Student: A loop phenylalanine lies amid the site on our target, large ribosomal subunit protein mL53. The target sequence is: MAAPKALINLKAVKEIAVQFCPFLRNVRATREFLARVNVERVRKTNYACVLRTDVRHDGSAPCVTVSFNDDEKLVMKSERLLCEEMLSAVQKLCQQKEPPSDTKK

The starting antibody Fv is: VH: QVQLQQSGTELMRPGASVKISCKAFGYTFSLYPMNWMKQRPGQGLDWIGYIFAFNNKNTNNRKFKGKATLTVDRSSSTAYMELSSLTSEDSAVYYCARLGDDYGALDYWGQGTLVTVSA VL: DIVLTQSPTYLAVSLGQRATISCRASESLYYKGYNYLHWYQQKPGQPPKLLIYRASTLASGIPARFSGSGSRTDFTLTINPVETDDVATYYCQQALRLPLTFGSGTKLEIK

Modelled complex:
């Protein structure tokens, strides 16, 4: 399994939605995941990918939902996951769903 | 290291508006809610509200609805609080404070901004 | 709104002795394994500084002579032994419900 380091390719991703309650829950991994996907190096791989957040006050557990262009979703209950585990899962699906490489002139 | 630096003392007339700033250093500003507190001399602390810079979500204490407006400038990592229609009741020290990692406490505070409204 | 009642309002303690500060909440602050009660120290002319979070966990860089205990509605901050550097006003704060609320403060002095 290749290491998913900081390089995530979002070509196959339509939306990433992050929901968390920082007042009452452990959101460290969720916050780190959001930081890691919101860097320009990652965003430029697909500017059409929507990155959405919802700060809650109800004590609900954090959740990251990745929606792919093929309408498949990856739902991660991020309170119990390390950031690297989440990045690895996303990268694996992104690689499996990656469209053919762009043809350069 | 995390640091919050607030703007300086304000001397204001009744009915005016004032906007005070809180510049963040040493952390990813947009990912931590920024809170504001009011402390009148010799008195305790009132929570005004918070703003989450990532999506501009904010929530104010009902007690300050119409009085305090919270905004952010993500490019400069700066939070702002505007106080409108100032009265002597608004004379206080105002603090910004970050909602911290993993425990929901206010772990770093600005040095405070004194606002004095003339009678 | 959750009301936090601190006692005493003023506390004078001899150097080297134990100081005990109480905070009582108008409703339980317990939620899913934790008590959402935090303690702050505020020295004259300075902002508050976080001491204890979630009732009993010491914040980074805070000396072990500070400790927190209690559960649900009754909480205690203990300073043992008291040193000259501890002259300050101490506040409890609840984070369970918005609006966030603070206790009225306990001013600690050295006899």
């Amino acid at each position: 399994m290749a290491a998913p380091k900081a390089l995530i390719n979002l070509k196959a991703v339509k939306e990433i939605a992050v929901q968390f309650c920082p007042f009452l829950r452990n959101v460290r991994a969720t916050r780190e995941f959001l930081a890691r996907v919101n860097v320009e190096r990652v965003r430029k791989t697909n500017y059409a990918c929507v990155l959405r957040t919802d700060v809650r006050h109800d004590g609900s557990a954090p959740c990251v939902t990745v929606s792919f262009n093929d309408d498949e979703k990856l739902v991660m209950k991020s309170e119990r996951l390390l950031c690297e585990e989440m990045l690895s899962a996303v990268q694996k699906l992104c690689q499996q769903k990656e469209p053919p490489s762009d043809t350069k002139k | 290291q995390v640091q919050l630096q607030q703007s300086g003392t304000e001397l204001m007339r009744p009915g005016a508006s004032v906007k005070i700033s809180c510049k963040a250093f040493g952390y990813t500003f947009s990912l931590y809610p920024m809170n504001w507190m009011k402390q009148r001399p010799g008195q305790g602390l009132d929570w005004i509200g918070y703003i989450f810079a990532f999506n501009n979500k904010n929530t104010n204490n009902r007690k300050f609805k119409g009085k305090a407006t919270l905004t952010v400038d993500r490019s400069s990592s700066t939070a702002y609080m505007e106080l409108s229609s100032l009265t002597s009741e608004d004379s206080a020290v105002y603090y910004c404070a970050r909602l911290g990692d993993d425990y929901g406490a206010l772990d770093y505070w600005g040095q405070g901004t004194l606002v004095t409204v003339s009678a | 709104d959750i009301v936090l009642t601190q006692s005493p309002t003023y506390l004078a303690v001899s150097l080297g002795q134990r100081a005990t500060i109480s905070c009582r909440a108008s409703e339980s602050l317990y939620y899913k394994g934790y008590n959402y009660l935090h303690w702050y120290q505020q020295k004259p002319g300075q902002p508050p500084k976080l001491l204890i979070y979630r009732a009993s966990t010491l914040a980074s860089g805070i000396p072990a002579r500070f400790s927190g205990s209690g559960s649900r509605t009754d909480f205690t901050l203990t300073i043992n032994p008291v040193e000259t550097d501890d002259v300050a006003t101490y506040y409890c704060q609840q984070a369970l419900r918005l609006p966030l609320t603070f206790g009225s403060g306990t001013k600690l002095e050295i006899k």

How should I read the results?

Tutor: All structures and binding effects here come from computation, not measurement. Binder residues are marked heavy or light and numbered sequentially along each chain; unmarked residues are the target's. Each variant is built on and compared with the incumbent, the best design so far.

Student: Describe the change in predicted affinity from heavy Y32Q with heavy F52M.

Tutor: Predicted affinity falls. The glutamine in CDR-H1 still meets Arg31, and the methionine in CDR-H2 still meets Phe20 and Val55, but heavy Leu31 loses its backbone hydrogen bond to Arg31. Flexible chains may support this surface less well than rings.

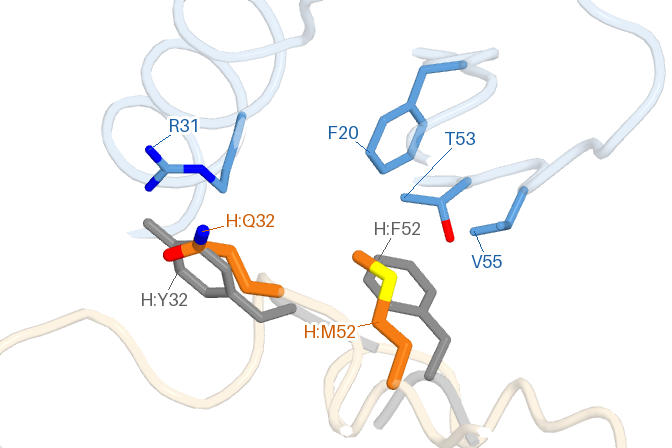
Heavy F52M and Y32Q near Phe20, Arg31, Thr53 and Val55, with old side chains gray, new ones orange and target residues blue. These views use one predicted model apiece and draw its polar contacts as dashes; only those that persist from model to model count as bonds in the text.

Student: Classify heavy N55Y as affinity-enhancing, affinity-reducing or neutral.

Tutor: Strongly affinity-reducing, by prediction. The asparagine hydrogen-bonds to both the backbone and side chain of Thr53. Tyrosine is probably too bulky to do likewise, though the variant has no reliable structure to inspect.

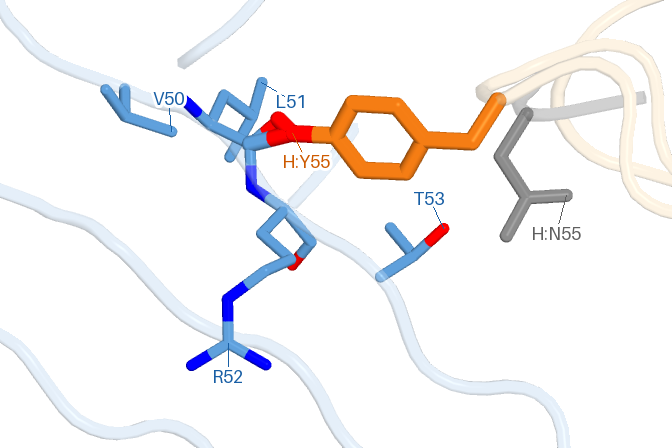
Heavy N55Y near Leu51, Arg52 and Thr53.

Student: Is binding lost with heavy Y50I, heavy L99Y and light Y36H?

Tutor: Yes, predicted binding declines sharply. In the incumbent, heavy Tyr50 contacts Phe23 and His57, heavy Leu99 lies against Pro22 and Phe23, and light Tyr36 hydrogen-bonds to the Leu24 backbone. The new complex is too uncertain to show which replacement matters.

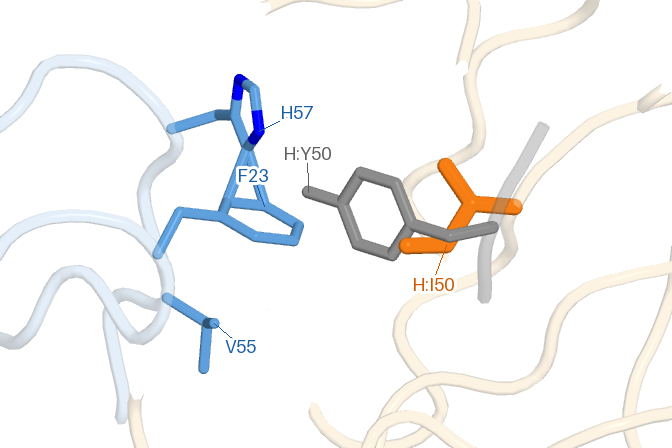
Heavy Y50I near Phe23, Val55 and His57.

Student: Can I order heavy Y32S, heavy D102N and light Y36R without worrying about losing binding?

Tutor: No, binding likely drops steeply. Heavy Asp102 has no stable contact, but the heavy and light tyrosines touch Arg31 and Leu24 respectively. Losing those rings may be the cost, although the variant cannot be placed reliably.

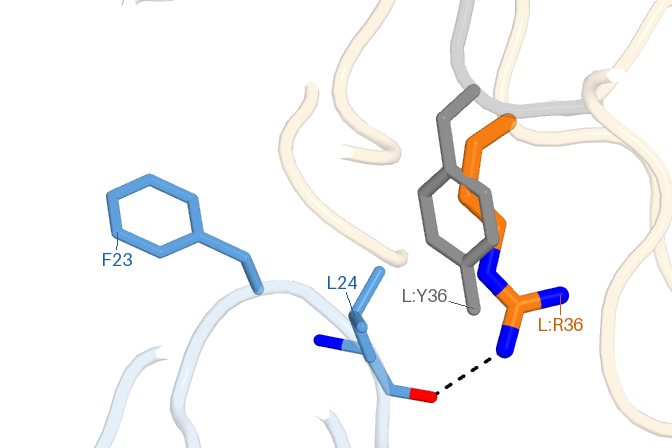
Light Y36R near Phe23 and Leu24.

Student: Does the antibody bind better with heavy Y50H?

Tutor: No, it is predicted to bind worse. Histidine keeps the contact with Phe23 but gives up tyrosine's packing and hydrogen bond with His57. The smaller ring may fill this space less well, even though light Tyr31 gains a hydrogen bond to the Gly59 backbone.

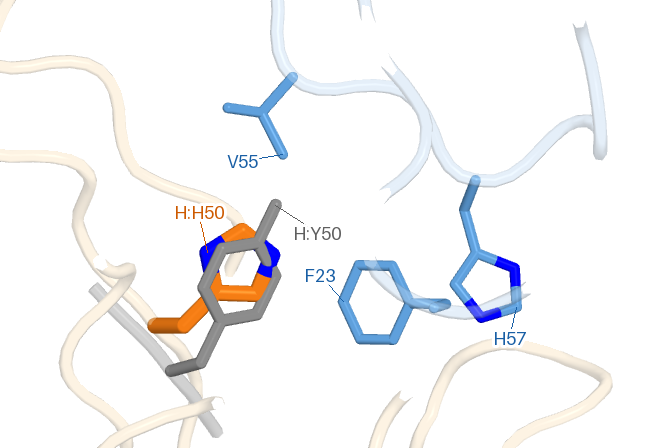
Heavy Y50H near Phe23, Val55 and His57.

Student: Is binding gained or reduced with heavy L99V?

Tutor: Gained, in the model, making this the incumbent. This CDR-H3 position still touches Pro22 and Phe23, while heavy Pro33 now reaches both and heavy Asn35 reaches Phe23. The shorter valine may let its neighbors close in. Heavy Tyr50 lets go of His57, so that contact appears dispensable.

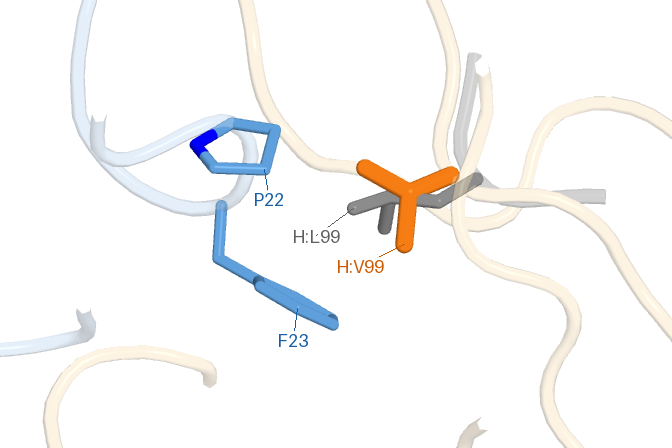
Heavy L99V near Pro22 and Phe23.

Student: How does predicted affinity change with heavy Y32F and light A95S?

Tutor: Predicted affinity rises, and both are carried forward. The ring still rests on Arg31, and serine keeps alanine's backbone hydrogen bond to His57. Heavy Tyr103 settles onto Leu24, Arg25 and Asn26, while heavy Asp102 leaves Asn26 and Arg28, and heavy Asn35 leaves Phe23. That rearrangement may help, but neither replacement can be credited alone.

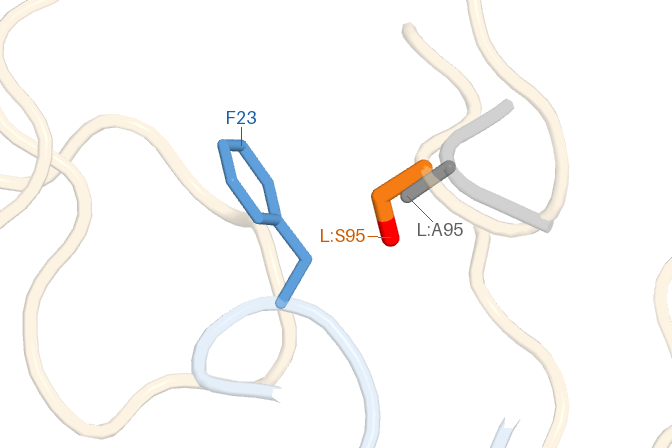
Light A95S near Phe23.

Student: How would you classify heavy G104L with light R97K?

Tutor: Affinity-reducing, as modelled. Lysine, like arginine, only grazes His57. Leucine touches Phe23, Leu24 and Arg25, but glycine's backbone-to-backbone hydrogen bond with Phe23 disappears, along with the packing of heavy Tyr103. Having no side chain probably lets glycine approach closely.

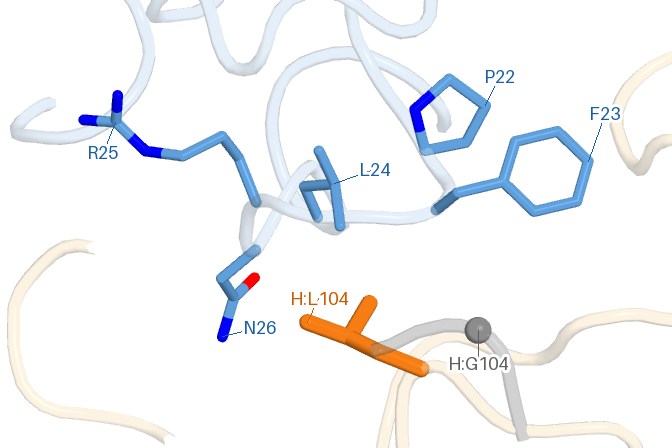
Heavy G104L near the target loop from Pro22 to Asn26.

Student: Is binding lost with heavy P33V, F52T and G104L?

Tutor: Yes, computed binding declines greatly. Valine trades proline's Pro22 contact for Val55, and threonine keeps Val55 but lacks phenylalanine's reach to Phe20 and Thr53. The Phe23 backbone bond and heavy Tyr103 packing vanish again, so the damage may be cumulative.

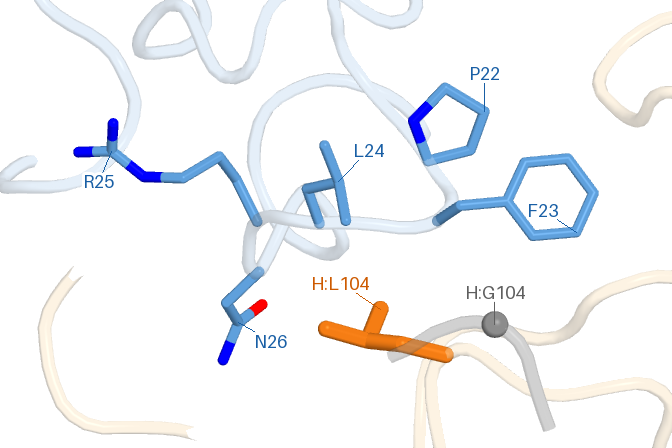
Heavy G104L near Phe23, Leu24 and Arg25.

Student: Can I order heavy F32L with heavy Y103S without risking binding?

Tutor: No, expect a large drop. Leucine still meets Arg31, but serine loses tyrosine's hold on Leu24, Arg25 and Asn26. Backbone hydrogen bonds to Phe23 and His57 also go, suggesting a wider shift across the interface.

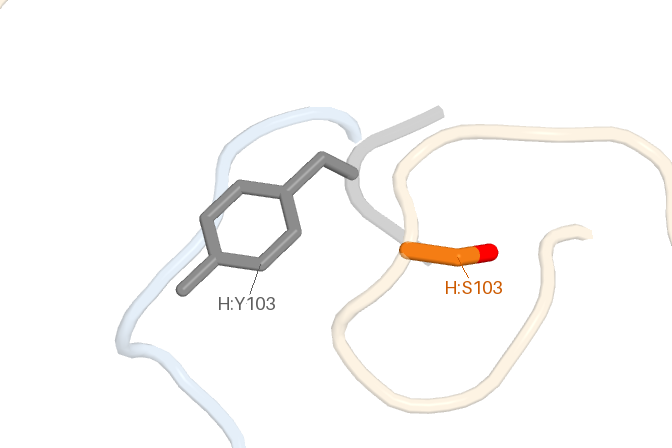
Heavy Y103S, with the old binder overlaid on the new pose.

Student: Does heavy G100F make it bind better?

Tutor: No, much worse in the prediction. Glycine skims Pro22 and Arg31, whereas phenylalanine finds no lasting contact, and heavy Tyr103 comes off the target. The added bulk plausibly reshapes CDR-H3.

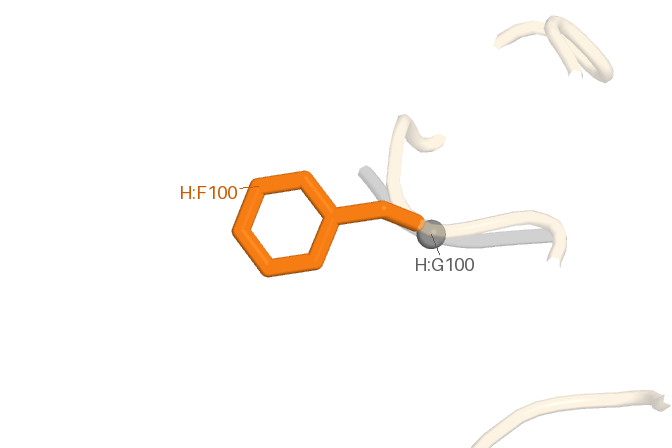
Heavy G100F, with no target residue close enough to draw.

Student: Is binding gained or reduced with heavy V99I and light Y31L?

Tutor: Reduced, by prediction. Isoleucine meets Phe23 as valine does. In CDR-L1, tyrosine lies against Gly59, while leucine only brushes it and Leu24. A flat ring may suit the exposed backbone at a glycine, though the larger isoleucine could also contribute.

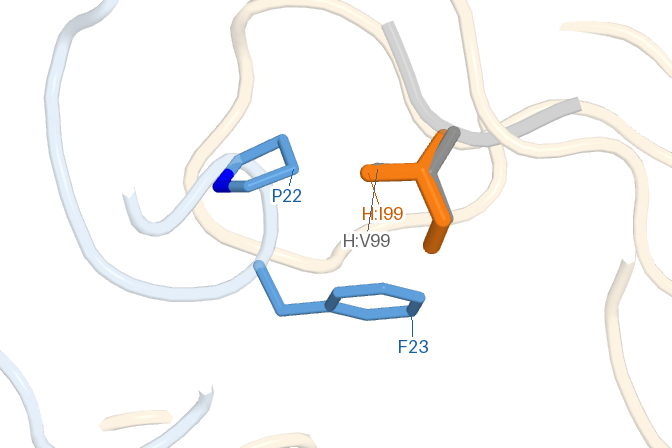
Heavy V99I near Pro22 and Phe23.

Student: Describe what light L98F does to predicted affinity.

Tutor: Predicted affinity holds about steady, so the incumbent stays. Leucine in this CDR-L3 position touches His57, and phenylalanine reaches Phe23 as well. The ring fits, but the added contact brings no clear benefit.

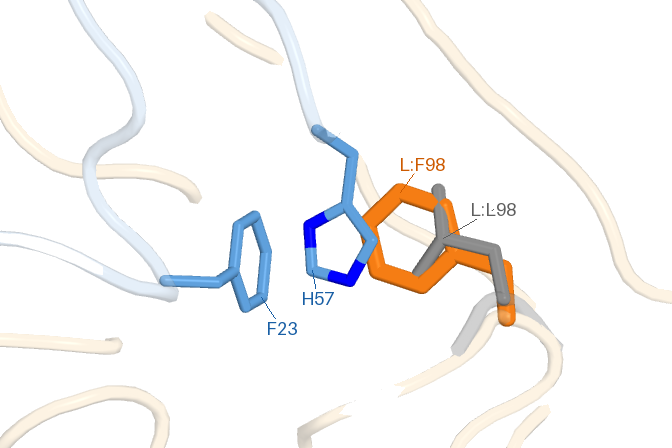
Light L98F near Phe23 and His57.

Student: Is heavy F52L with light S95D enhancing, reducing or neutral?

Tutor: Strongly affinity-reducing, as computed. Leucine hardly reaches Phe20 and Val55, which the ring covers, and aspartate loses serine's backbone bond to His57. Heavy Asn55 also loses its bond to the Thr53 backbone, and heavy Asp101 its salt bridge to Arg31. Poorer packing, an awkwardly placed charge or both could be responsible.

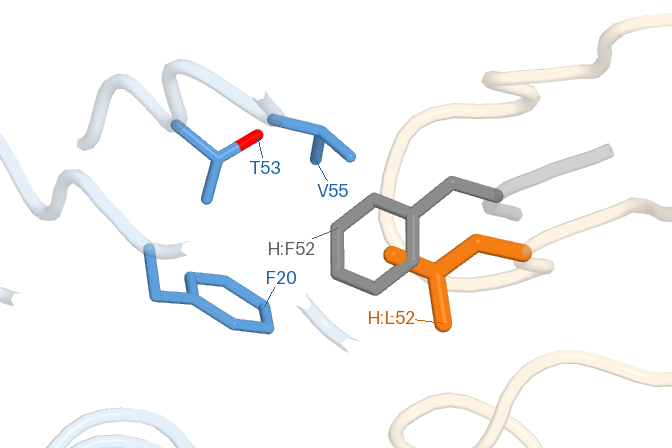
Heavy F52L near Phe20, Thr53 and Val55.

Student: Is binding lost with heavy D102S, light K32R and light L98F?

Tutor: No, predicted binding is gained, and all three enter the incumbent. Serine, like aspartate, has no stable contact. Arginine remains a positive charge near Arg25 but now lies against it, as flat guanidinium groups can. Phenylalanine adds contact with Phe23, as does heavy Asn35, while heavy Tyr103 leaves Leu24. Since light L98F alone is neutral, the gain probably needs at least one of its companions.

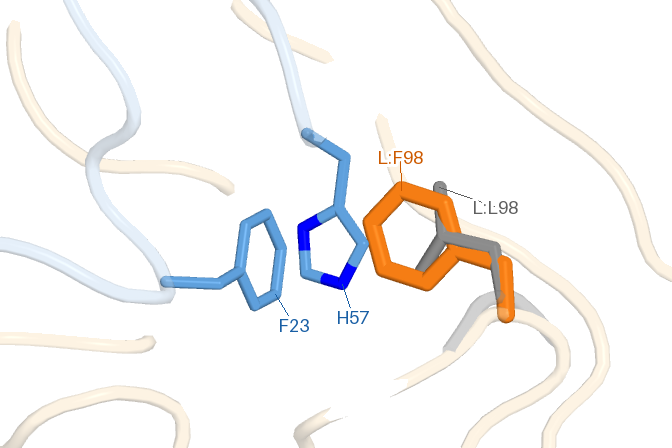
Light L98F beside Phe23 and His57.

Student: Can I order heavy F32N, heavy P33A and light R97P and expect to keep binding?

Tutor: No, binding likely drops. Asparagine scarcely meets Arg31, where the ring rests, and alanine keeps Phe23 but loses Pro22. The light-chain proline grazes His57 just as arginine does, so thinner CDR-H1 packing seems the likelier cause.

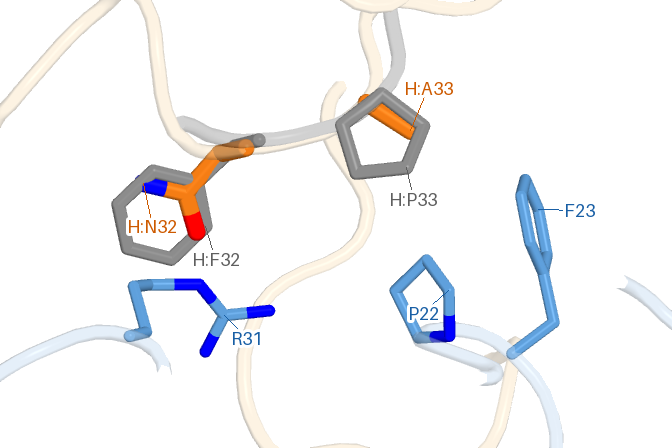
Heavy P33A and F32N near Pro22, Phe23 and Arg31.

Student: Does it bind better with heavy L31R?

Tutor: No, modelled binding is far worse. The backbone bond to Arg31 and packing against Arg31 and Ala35 survive, but contact with Leu34 goes. A positive charge probably suits this partly nonpolar helix face poorly, especially beside the target's own arginine.

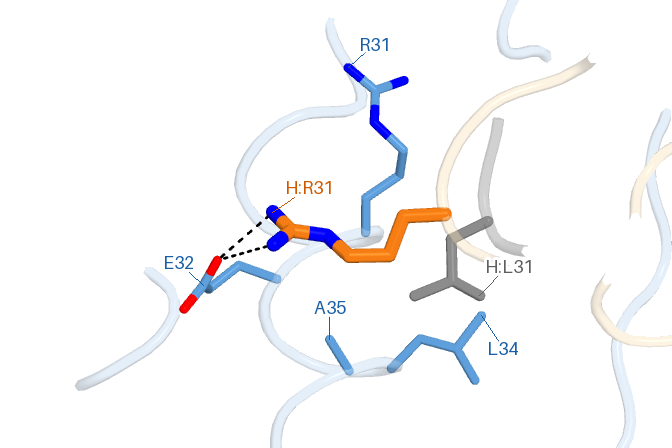
Heavy L31R near Arg31, Glu32, Leu34 and Ala35.

Student: Is binding gained or reduced with heavy F32Y and V99E?

Tutor: Reduced, according to the model. Tyrosine keeps the Arg31 contact and glutamate the Phe23 contact, but light Leu100 loses touch with Phe23. A carboxylate beside that nonpolar ring is probably costly, though the restored hydroxyl may contribute.

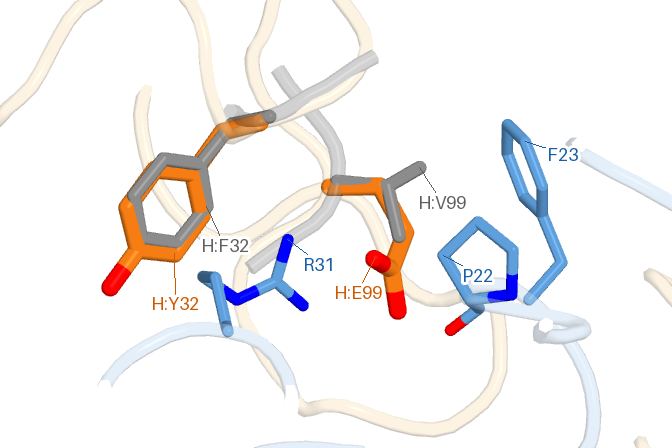
Heavy V99E and F32Y near Pro22, Phe23 and Arg31.

Student: Which design is best overall?

Tutor: The one carrying heavy Y32F, L99V and D102S with light K32R, A95S and L98F. It is predicted to bind far better than the start, with a confidently modelled interface. Its sequence is: VH: QVQLQQSGTELMRPGASVKISCKAFGYTFSLFPMNWMKQRPGQGLDWIGYIFAFNNKNTNNRKFKGKATLTVDRSSSTAYMELSSLTSEDSAVYYCARVGDSYGALDYWGQGTLVTVSA VL: DIVLTQSPTYLAVSLGQRATISCRASESLYYRGYNYLHWYQQKPGQPPKLLIYRASTLASGIPARFSGSGSRTDFTLTINPVETDDVATYYCQQSLRFPLTFGSGTKLEIK

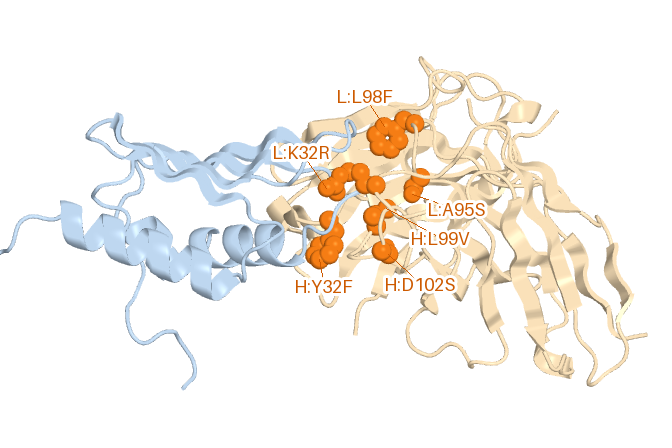
The final complex, with the target pale blue, the binder pale orange and side chains that differ from the start as orange spheres.

Student: What does this target want from a binder?

Tutor: The predictions favor a snug, largely nonpolar pocket around Phe23, with compact heavy Val99 alongside heavy Pro33, Asn35 and Tyr50, and light Phe98 and Leu100. They favor rings on the surrounding surfaces: heavy Phe32 on Arg31, heavy Phe52 on Phe20 and Val55, heavy Tyr103 on Arg25 and Asn26, light Tyr31 on Gly59, and light Tyr36 on Leu24. Nonpolar heavy Leu31 and Phe54 cover Leu34.

Among polar contacts, heavy Asn55 pairs with Thr53, heavy Asp101 with Arg28 and Arg31, and the backbones of light Ser95 and Leu96 with His57. Some of these residues are never replaced and many change only in groups, so their individual importance is less certain.

The predictions argue against bulk at heavy Gly100, Gly104 or Asn55, against charge at heavy positions 31 and 99, and against trading the interface rings for smaller side chains.